Client: What is the target, and where does the binder sit on it?

Consultant: It is a DapH/DapD/GlmU-related protein from Algoriphagus, possibly just one domain of it. The site lies toward the C-terminus of this sequence, on a short strand and the loops nearby.

Client: The binder is a nanobody of 126 residues, and these are the sequences.

Target: MKEDIHQFQFDVFPFSFLGPKTQIGTGVLINTRASVHHESTVGEFSEIGPGAMLLGASKIGKKCRIGAGAVILPGVELGDEVIVGAGAVVTKSFLEKEW

Starting design: DVQLVESGGGLVQAGGSLRLSCAASGFPFSTSAMYWGRQAPGKGREWVSGIDAGGFVTAYASSVKGRFTISRDNAKNTLYLQMNNLKPEDTALYYCVKDKSDDPYGRYYNGDDDYWGQGTQVTVSS

This is the structural model for those sequences.
């Protein structure tokens, strides 16, 4: 059986951290010193800014922009195409409404 | 009583700009997520943009991203939508919407429980 090479289809810059059981989508950028803690999910083509922290079990949708130094608290869920300002502390989930 | 009063709509040519305002009262505005919705003729209500209570988290429907900017001034209890490069398909009644799901534990319900203003008409001619 040929060895399957699991190619990461996302970029991880120096001093960043990816915890166990994280799920990182295609085209994601994880910038310098960003951390994605255990069981967190980052949707395709999202950008995790320098020094940003996605705390345990947080869920980030597709095409999000997480500002430099932002902190996403444990279990917080952000929908698709969400923009988080630099240095923000996000304590509540923010999802696209369906009406 | 929650009151949401939209203004700033009007008739504009394609490529033009408008800035919508929503004056909010009857609740602690600074603790509520706020949204813009719209309803085009003959269509259902469409989510356009949202902003969290602090103004640090924003999101946009793909059809308006890069053209519209949501903002808020918590000192003036006012929500804004800056609309640039308007297209005929942006023609709709635009609503200010207050998020009913302010629960600190993250629970929320479908938009039937949200508070809606009366709307301001935006008409984009070609």
């Amino acid at each position: 059986m040929k060895e399957d090479i699991h190619q990461f289809q996302f970029d991880v810059f120096p001093f960043s951290f990816l915890g166990p059981k994280t799920q990182i989508g295609t085209g994601v950028l994880i910038n310098t010193r960003a951390s994605v803690h255990h069981e967190s999910t980052v949707g395709e083509f999202s950008e995790i800014g320098p020094g940003a922290m996605l705390l345990g079990a947080s869920k980030i949708g597709k095409k999000c922009r997480i500002g430099a130094g932002a902190v996403i608290l444990p279990g917080v869920e952000l929908g698709d195409e969400v923009i988080v300002g630099a240095g923000a502390v996000v304590t509540k989930s923010f999802l696209e409404k369906e009406w | 009583d929650v009151q949401l009063v939209e203004s700033g709509g009007g008739l504009v040519q394609a490529g033009g700009s408008l800035r919508l305002s929503c004056a909010a009262s009857g609740f602690p505005f600074s603790t509520s997520a706020m949204y813009w919705g719209r309803q085009a003729p003959g269509k259902g209500r469409e989510w356009v943009s949202g902003i969290d209570a602090g103004g640090f988290v924003t999101a946009y429907a793909s059809s308006v991203k890069g053209r519209f900017t949501i903002s808020r001034d918590n000192a003036k209890n006012t929500l804004y939508l800056q609309m640039n490069n308007l297209k005929p398909e942006d023609t709709a009644l635009y609503y200010c919407v207050k998020d009913k799901s302010d629960d600190p534990y993250g629970r929320y319900y479908n938009g039937d429980d949200d508070y809606w203003g009366q709307g301001t008409q935006v008409t984009v001619s070609s």

Consultant: Numbering runs sequentially along each chain, without an antibody scheme. All structures and outcomes here are computed, and none has been checked by experiment.

At the start, the binder's CDR2 lies along the target's strand from V82 to V84, while residues from CDR1, CDR3 and the framework gather around target F94, K97 and W99. Each step changes the binder and is compared with the baseline, the best design up to that point.

Client: The first step combines T to R at position 31 with F to S at position 56. What happens?

Consultant: Predicted affinity is much lower, and the variant cannot be placed on the target with confidence. In the baseline, binder T31 in CDR1 only grazes target K92, while F56 in CDR2 rests against target A88 and makes a backbone hydrogen bond with G85. Arginine might be repelled by K92, and serine removes a nonpolar surface, but neither can be blamed individually.

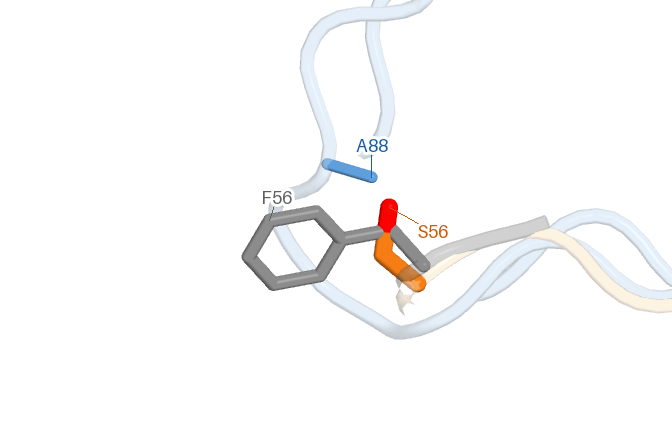
F to S at position 56 near target A88, with the variant laid onto the earlier pose; close-ups show the old side chain gray, the new one orange and target residues blue. Dashes in these pictures mark polar contacts in a single prediction; the text follows the consensus of the predictions, so the two can differ.

Client: What about A to V at position 33?

Consultant: That is predicted to be tolerated, with no real gain, so the baseline stays. In CDR1, valine presses against target F94, which alanine hardly reaches. Binder Y35 loses its own contact with that ring, so one contact may simply replace another.

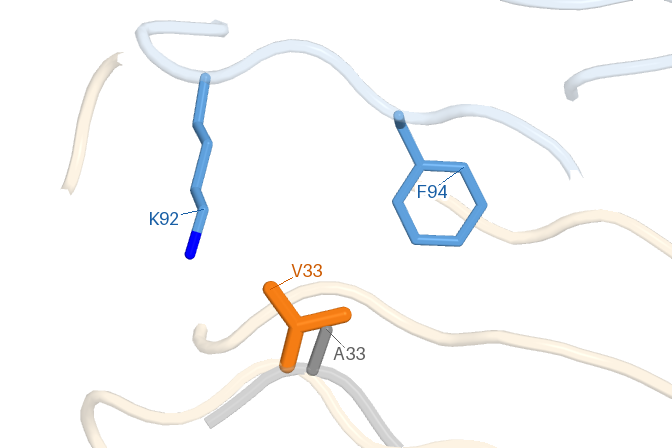
A to V at position 33, with target K92 and F94.

Client: And Y to K at position 109?

Consultant: This variant is predicted to bind better and becomes the baseline. The tyrosine in CDR3 only brushes target K97, and the lysine brushes K97 and E98. Such light contacts explain little, though a positive charge plausibly suits the acidic E98.

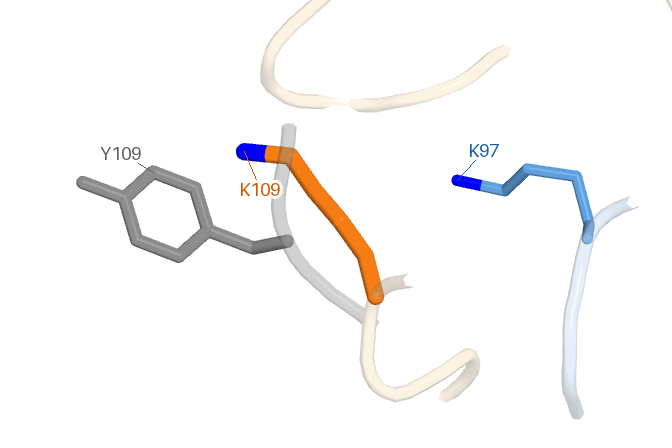
Y to K at position 109 near target K97, with the old binder laid onto the new pose.

Client: How does A to L at position 59 fare together with Y to R at position 108?

Consultant: The pair is predicted to bind worse and is dropped. In CDR2, leucine keeps alanine's contacts with target V82 and F94 and adds L95 and E96. In CDR3, arginine reaches target E96 and forms a salt bridge with E98, where tyrosine has no stable contact. However, binder D52 loses touch with target F94. The added bulk may disturb the fit, though either substitution could be responsible.

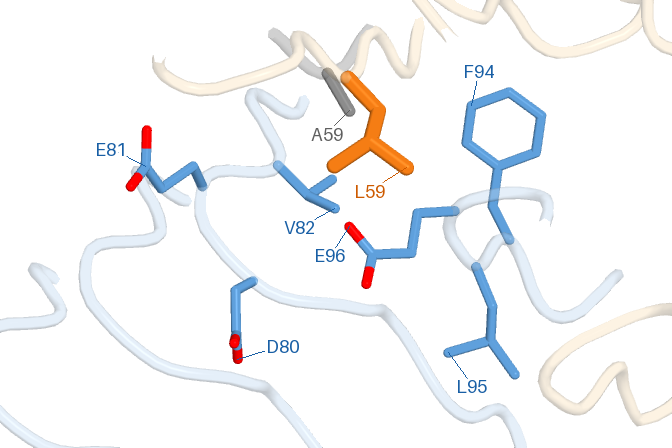
A to L at position 59, with target D80, E81, V82, F94, L95 and E96.

Client: What does R to P at position 107 do?

Consultant: It is predicted to be advantageous, and the proline joins K109 in the baseline. The arginine skims target L95, while proline skims S93 and F94. Neither makes much contact, so the benefit may come from proline restricting the CDR3 backbone to a suitable shape.

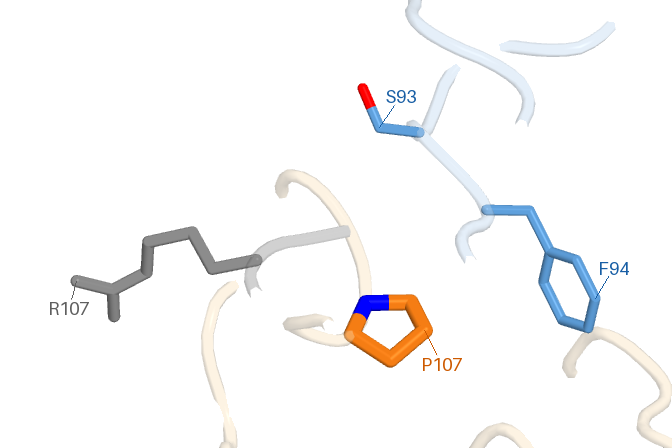
R to P at position 107 near target S93 and F94, with the old binder laid onto the new pose.

Client: Suppose the substitution is G to S at position 50.

Consultant: Predicted affinity is far lower, so glycine stays. This CDR2 residue goes from scarcely meeting target F94 to lying against it, and binder K109 loses its close contact with target E98. There may be too little room beside the ring for even a small polar side chain.

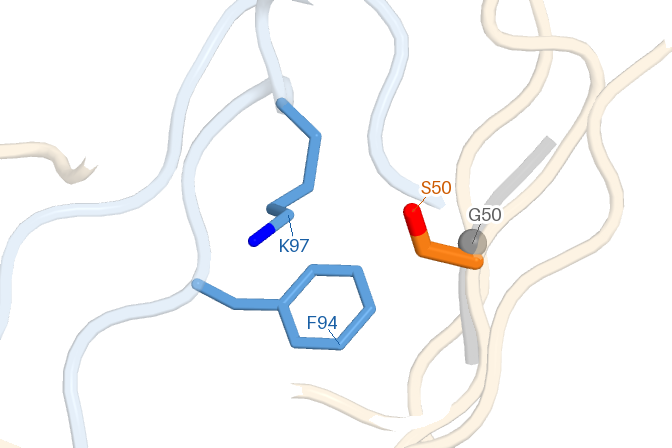
G to S at position 50, with target F94 and K97.

Client: What about K to Y at position 109, now that P107 is present?

Consultant: The reversal is predicted to be very damaging, and lysine is kept. In this baseline, binder K109 lies against target L95 and E98, holding E98 through both a salt bridge and a backbone hydrogen bond. Tyrosine makes no lasting contact. Binder K65 also loses a hydrogen bond to the backbone of target K63, and binder D99 sits less closely against target K97. This supports the idea that a flexible, positive side chain anchors CDR3 here.

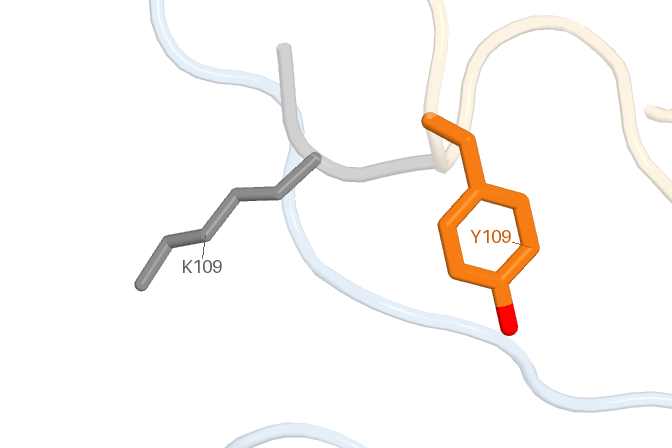
K to Y at position 109, with the old binder laid onto the new pose and no target residue near enough to draw.

Client: How about T to P at position 58?

Consultant: It is predicted to bind much worse, with no reliable pose, and is discarded. Binder T58 makes a backbone hydrogen bond with I83 in the target's strand. Proline has no amide hydrogen and fits poorly into paired strands, so it probably breaks that pairing.

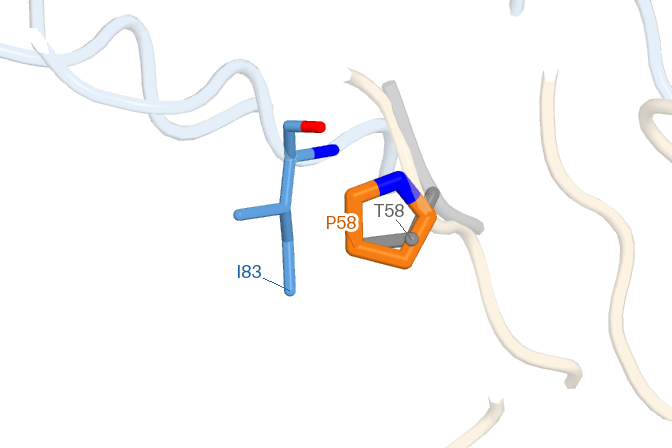
T to P at position 58 near target I83, with the variant laid onto the earlier pose.

Client: And P to S at position 104?

Consultant: Predicted affinity is sharply lower, so the baseline holds. The CDR3 proline only grazes target K92, whereas serine meets K97 in a shifted pose. Binder Y105 and P107 gain contacts with target F94 and E96, respectively, but binder Y35 and W47 both lose target K97, and binder K65 loses its bond to target K63. The proline may matter mainly for shaping the loop.

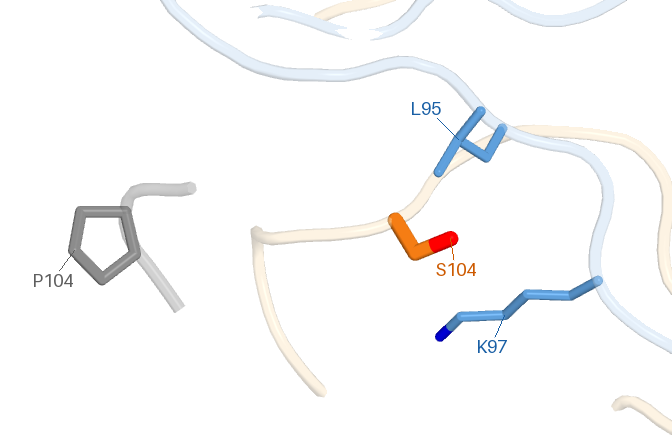
P to S at position 104 near target L95 and K97, with the old binder laid onto the new pose.

Client: What comes of D to Y at position 99?

Consultant: This is predicted to be severely damaging, leaving no trustworthy pose, and aspartate remains. Binder D99 in CDR3 sits against target K97 and forms a salt bridge with it. Tyrosine removes that charge and brings a large ring, and either effect could upset the site.

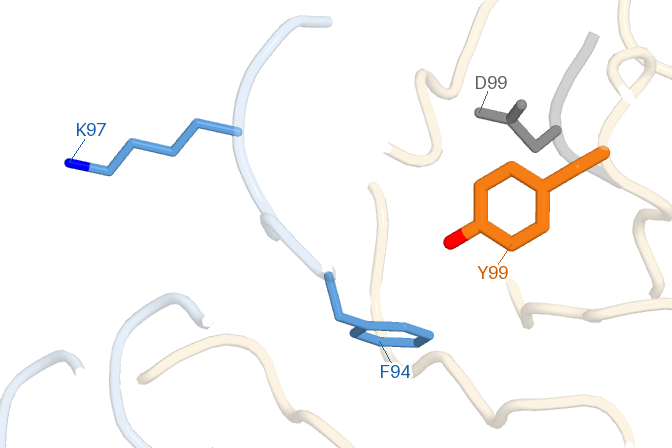
D to Y at position 99, with target F94 and K97.

Client: Take A to E at position 59.

Consultant: The variant is predicted to bind far worse and is set aside, again without a dependable pose. Binder A59 nestles against target V82 and F94. Glutamate would put a charge on that nonpolar patch, near acidic target residues such as E81 and E96. Together with the leucine variant, this suggests a preference for something small, although leucine is not tested alone.

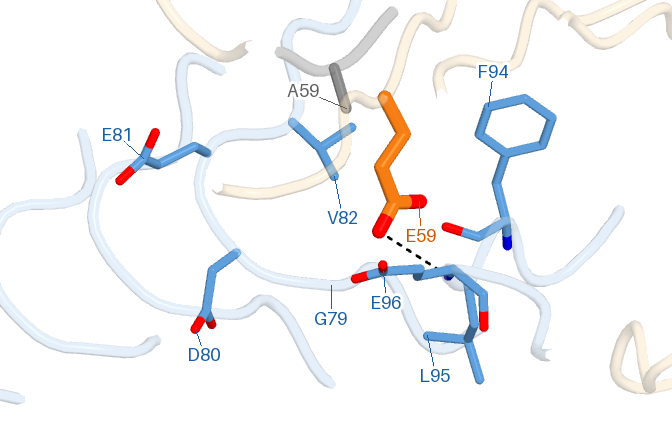
A to E at position 59, with target G79, D80, E81, V82, F94, L95 and E96.

Client: What is the effect of V to M at position 57?

Consultant: Predicted affinity is much lower, and valine stays. Binder V57 in CDR2 fits against target V84, V90 and F94. Methionine keeps all of those and reaches L78 and V82 as well, so lost contacts do not explain the result. A long, flexible chain may crowd the pocket or support the strand less well than valine.

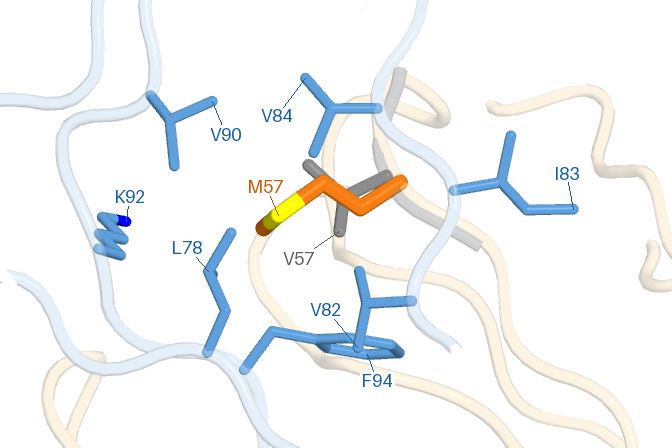
V to M at position 57, with target L78, V82, I83, V84, V90, K92 and F94.

Client: What about T to V at position 58, along with Y to E at position 105?

Consultant: Together they are predicted to be advantageous, and both enter the baseline. Valine keeps threonine's backbone bond with target I83 and adds nonpolar contact with that residue. In CDR3, tyrosine brushes target S93, while glutamate brushes S93 and K92, whose charge may attract it. The gain comes despite losing the bond from binder K65 to target K63 and the close fit of binder D99 against target K97. Neither substitution can be credited alone.

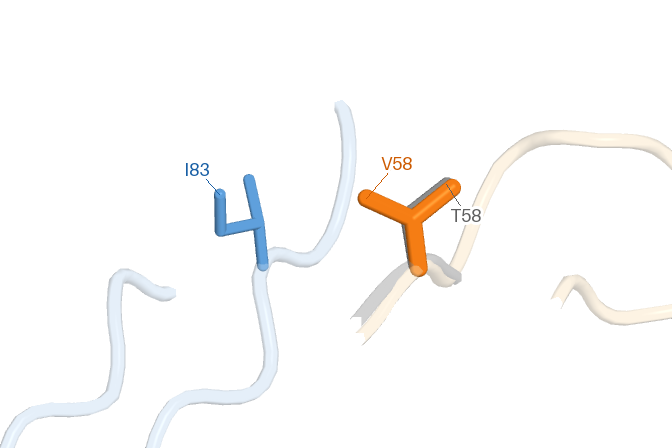
T to V at position 58, with target I83.

Client: And K to R at position 109 with D to E at position 112?

Consultant: Predicted affinity is essentially unchanged, so neither is carried forward. Arginine reproduces lysine's contacts with target L95 and E98, including the salt bridge and backbone bond. Either acid at binder position 112 only just reaches target E98. Binder S62 gains a hydrogen bond to target E81, and binder P107 settles against target F94, without evident benefit. Conserving both charges seems to preserve the arrangement.

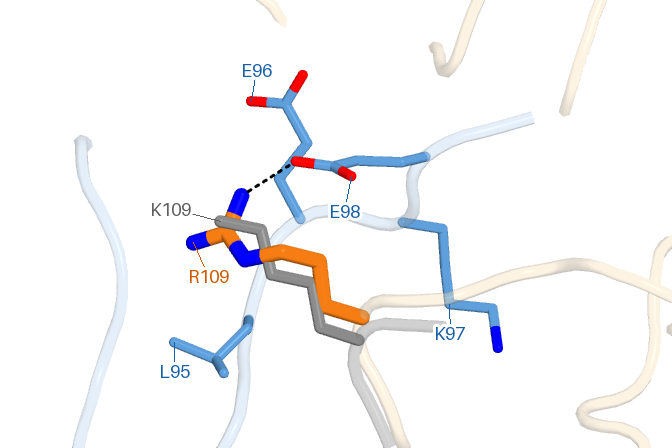
K to R at position 109, with target L95, E96, K97 and E98.

Client: How do G to E at position 106 and D to N at position 113 fare?

Consultant: They are predicted to be highly damaging as a pair, and the baseline stands. Binder G106 lightly touches target K92, but glutamate has no consistent contact, nor does either residue at 113. The losses lie elsewhere in CDR3: Y108 gives up its backbone bond to target K97, and K109 loses target L95 and its backbone bond with E98. One or both substitutions probably alter the loop's shape.

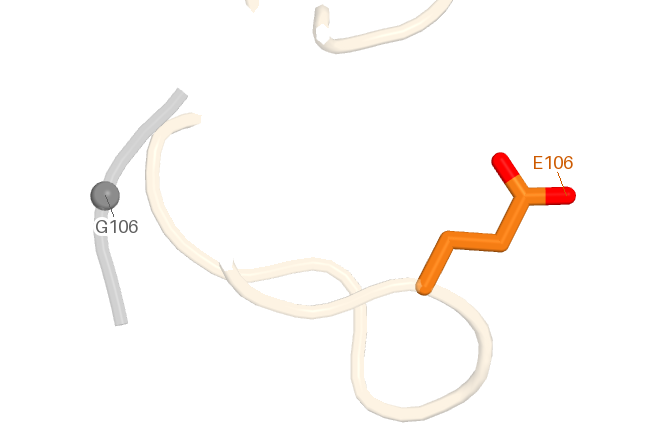
G to E at position 106, with the old binder laid onto the new pose and no target residue near enough to draw.

Client: What happens with V to A at position 57?

Consultant: It is predicted to bind worse, so valine is retained. Its firm contacts with target V84, V90 and F94 give way to faint ones with V82, I83, V84 and F94, and binder K109 loses its salt bridge with target E98. Alanine seems too small, and since methionine also fares poorly, the pocket appears selective for size and shape.

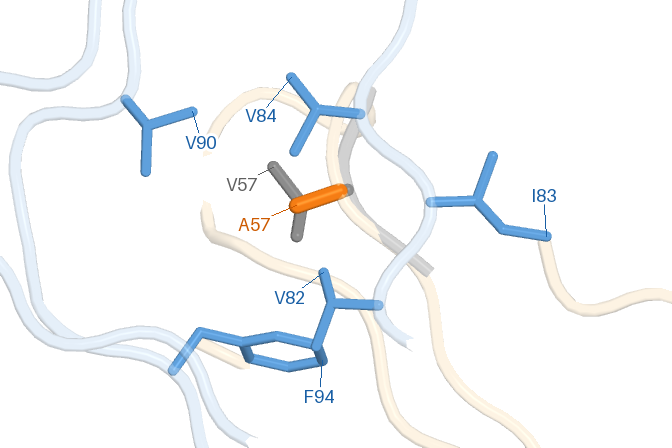
V to A at position 57, with target V82, I83, V84, V90 and F94.

Client: And F to A at position 56?

Consultant: That is predicted to be tolerated, with no clear change, and the baseline keeps phenylalanine. Alanine loses the contact with target A88 but preserves the backbone bond with G85. The ring therefore looks dispensable here, suggesting that the first step's loss involves R31 or something particular to serine.

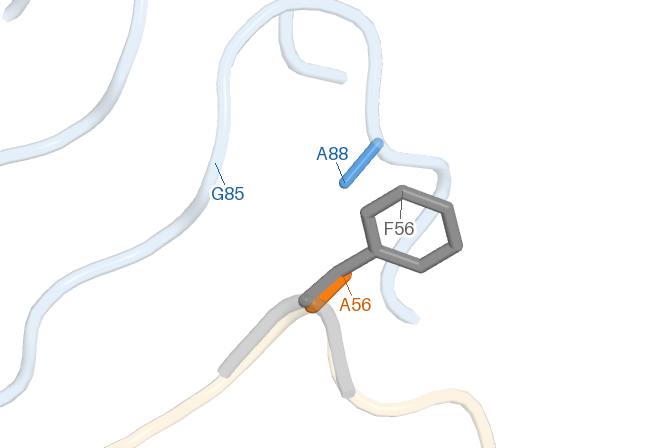
F to A at position 56, with target G85 and A88.

Client: Which design comes out best overall?

Consultant: The one carrying Y to K at position 109, R to P at position 107, T to V at position 58 and Y to E at position 105. It is predicted to bind far better than the start, with a confidently modelled interface.

Final design: DVQLVESGGGLVQAGGSLRLSCAASGFPFSTSAMYWGRQAPGKGREWVSGIDAGGFVVAYASSVKGRFTISRDNAKNTLYLQMNNLKPEDTALYYCVKDKSDDPEGPYKNGDDDYWGQGTQVTVSS

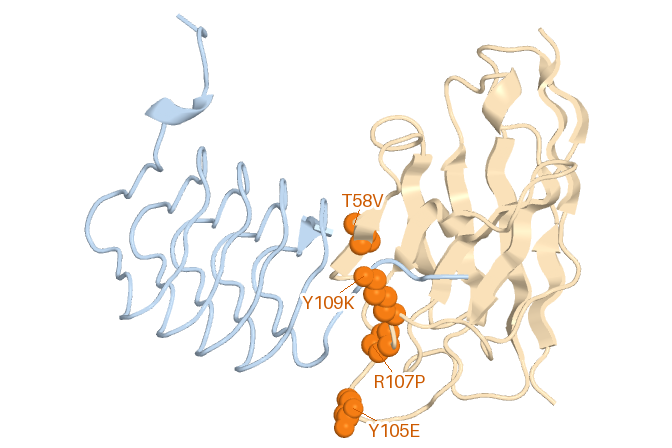
The whole final complex, with the target pale blue, the binder pale orange and side chains that differ from the start as orange spheres.

Client: So what does this target want from a binder?

Consultant: The predictions favor a CDR2 that bonds through its backbone to target I83 and G85, from positions 58 and 56. Valine or threonine serves at 58, while the ring at 56 appears optional. The nonpolar patch of target V82, V84, V90 and F94 favors a close fit, with valine at binder position 57, alanine at 59 and glycine at 50.

Binder Y35, W47, V97 and W116 surround target W99 throughout, though they are untested. Charges pair up nearby: binder D99 and D114 with target K97, binder K65 with target E81, and lysine or arginine at binder position 109 with target E98. Prolines at 104 and 107 are favored, probably for shaping CDR3, which also bonds to target K97 and E98 through its backbone.

The predictions argue against proline at 58, extra bulk at 50 or 57, alanine at 57, an acid at 59, and tyrosine in place of the charges at 99 or 109. Added contacts alone are a poor guide, since several variants gain them and still have lower predicted affinity.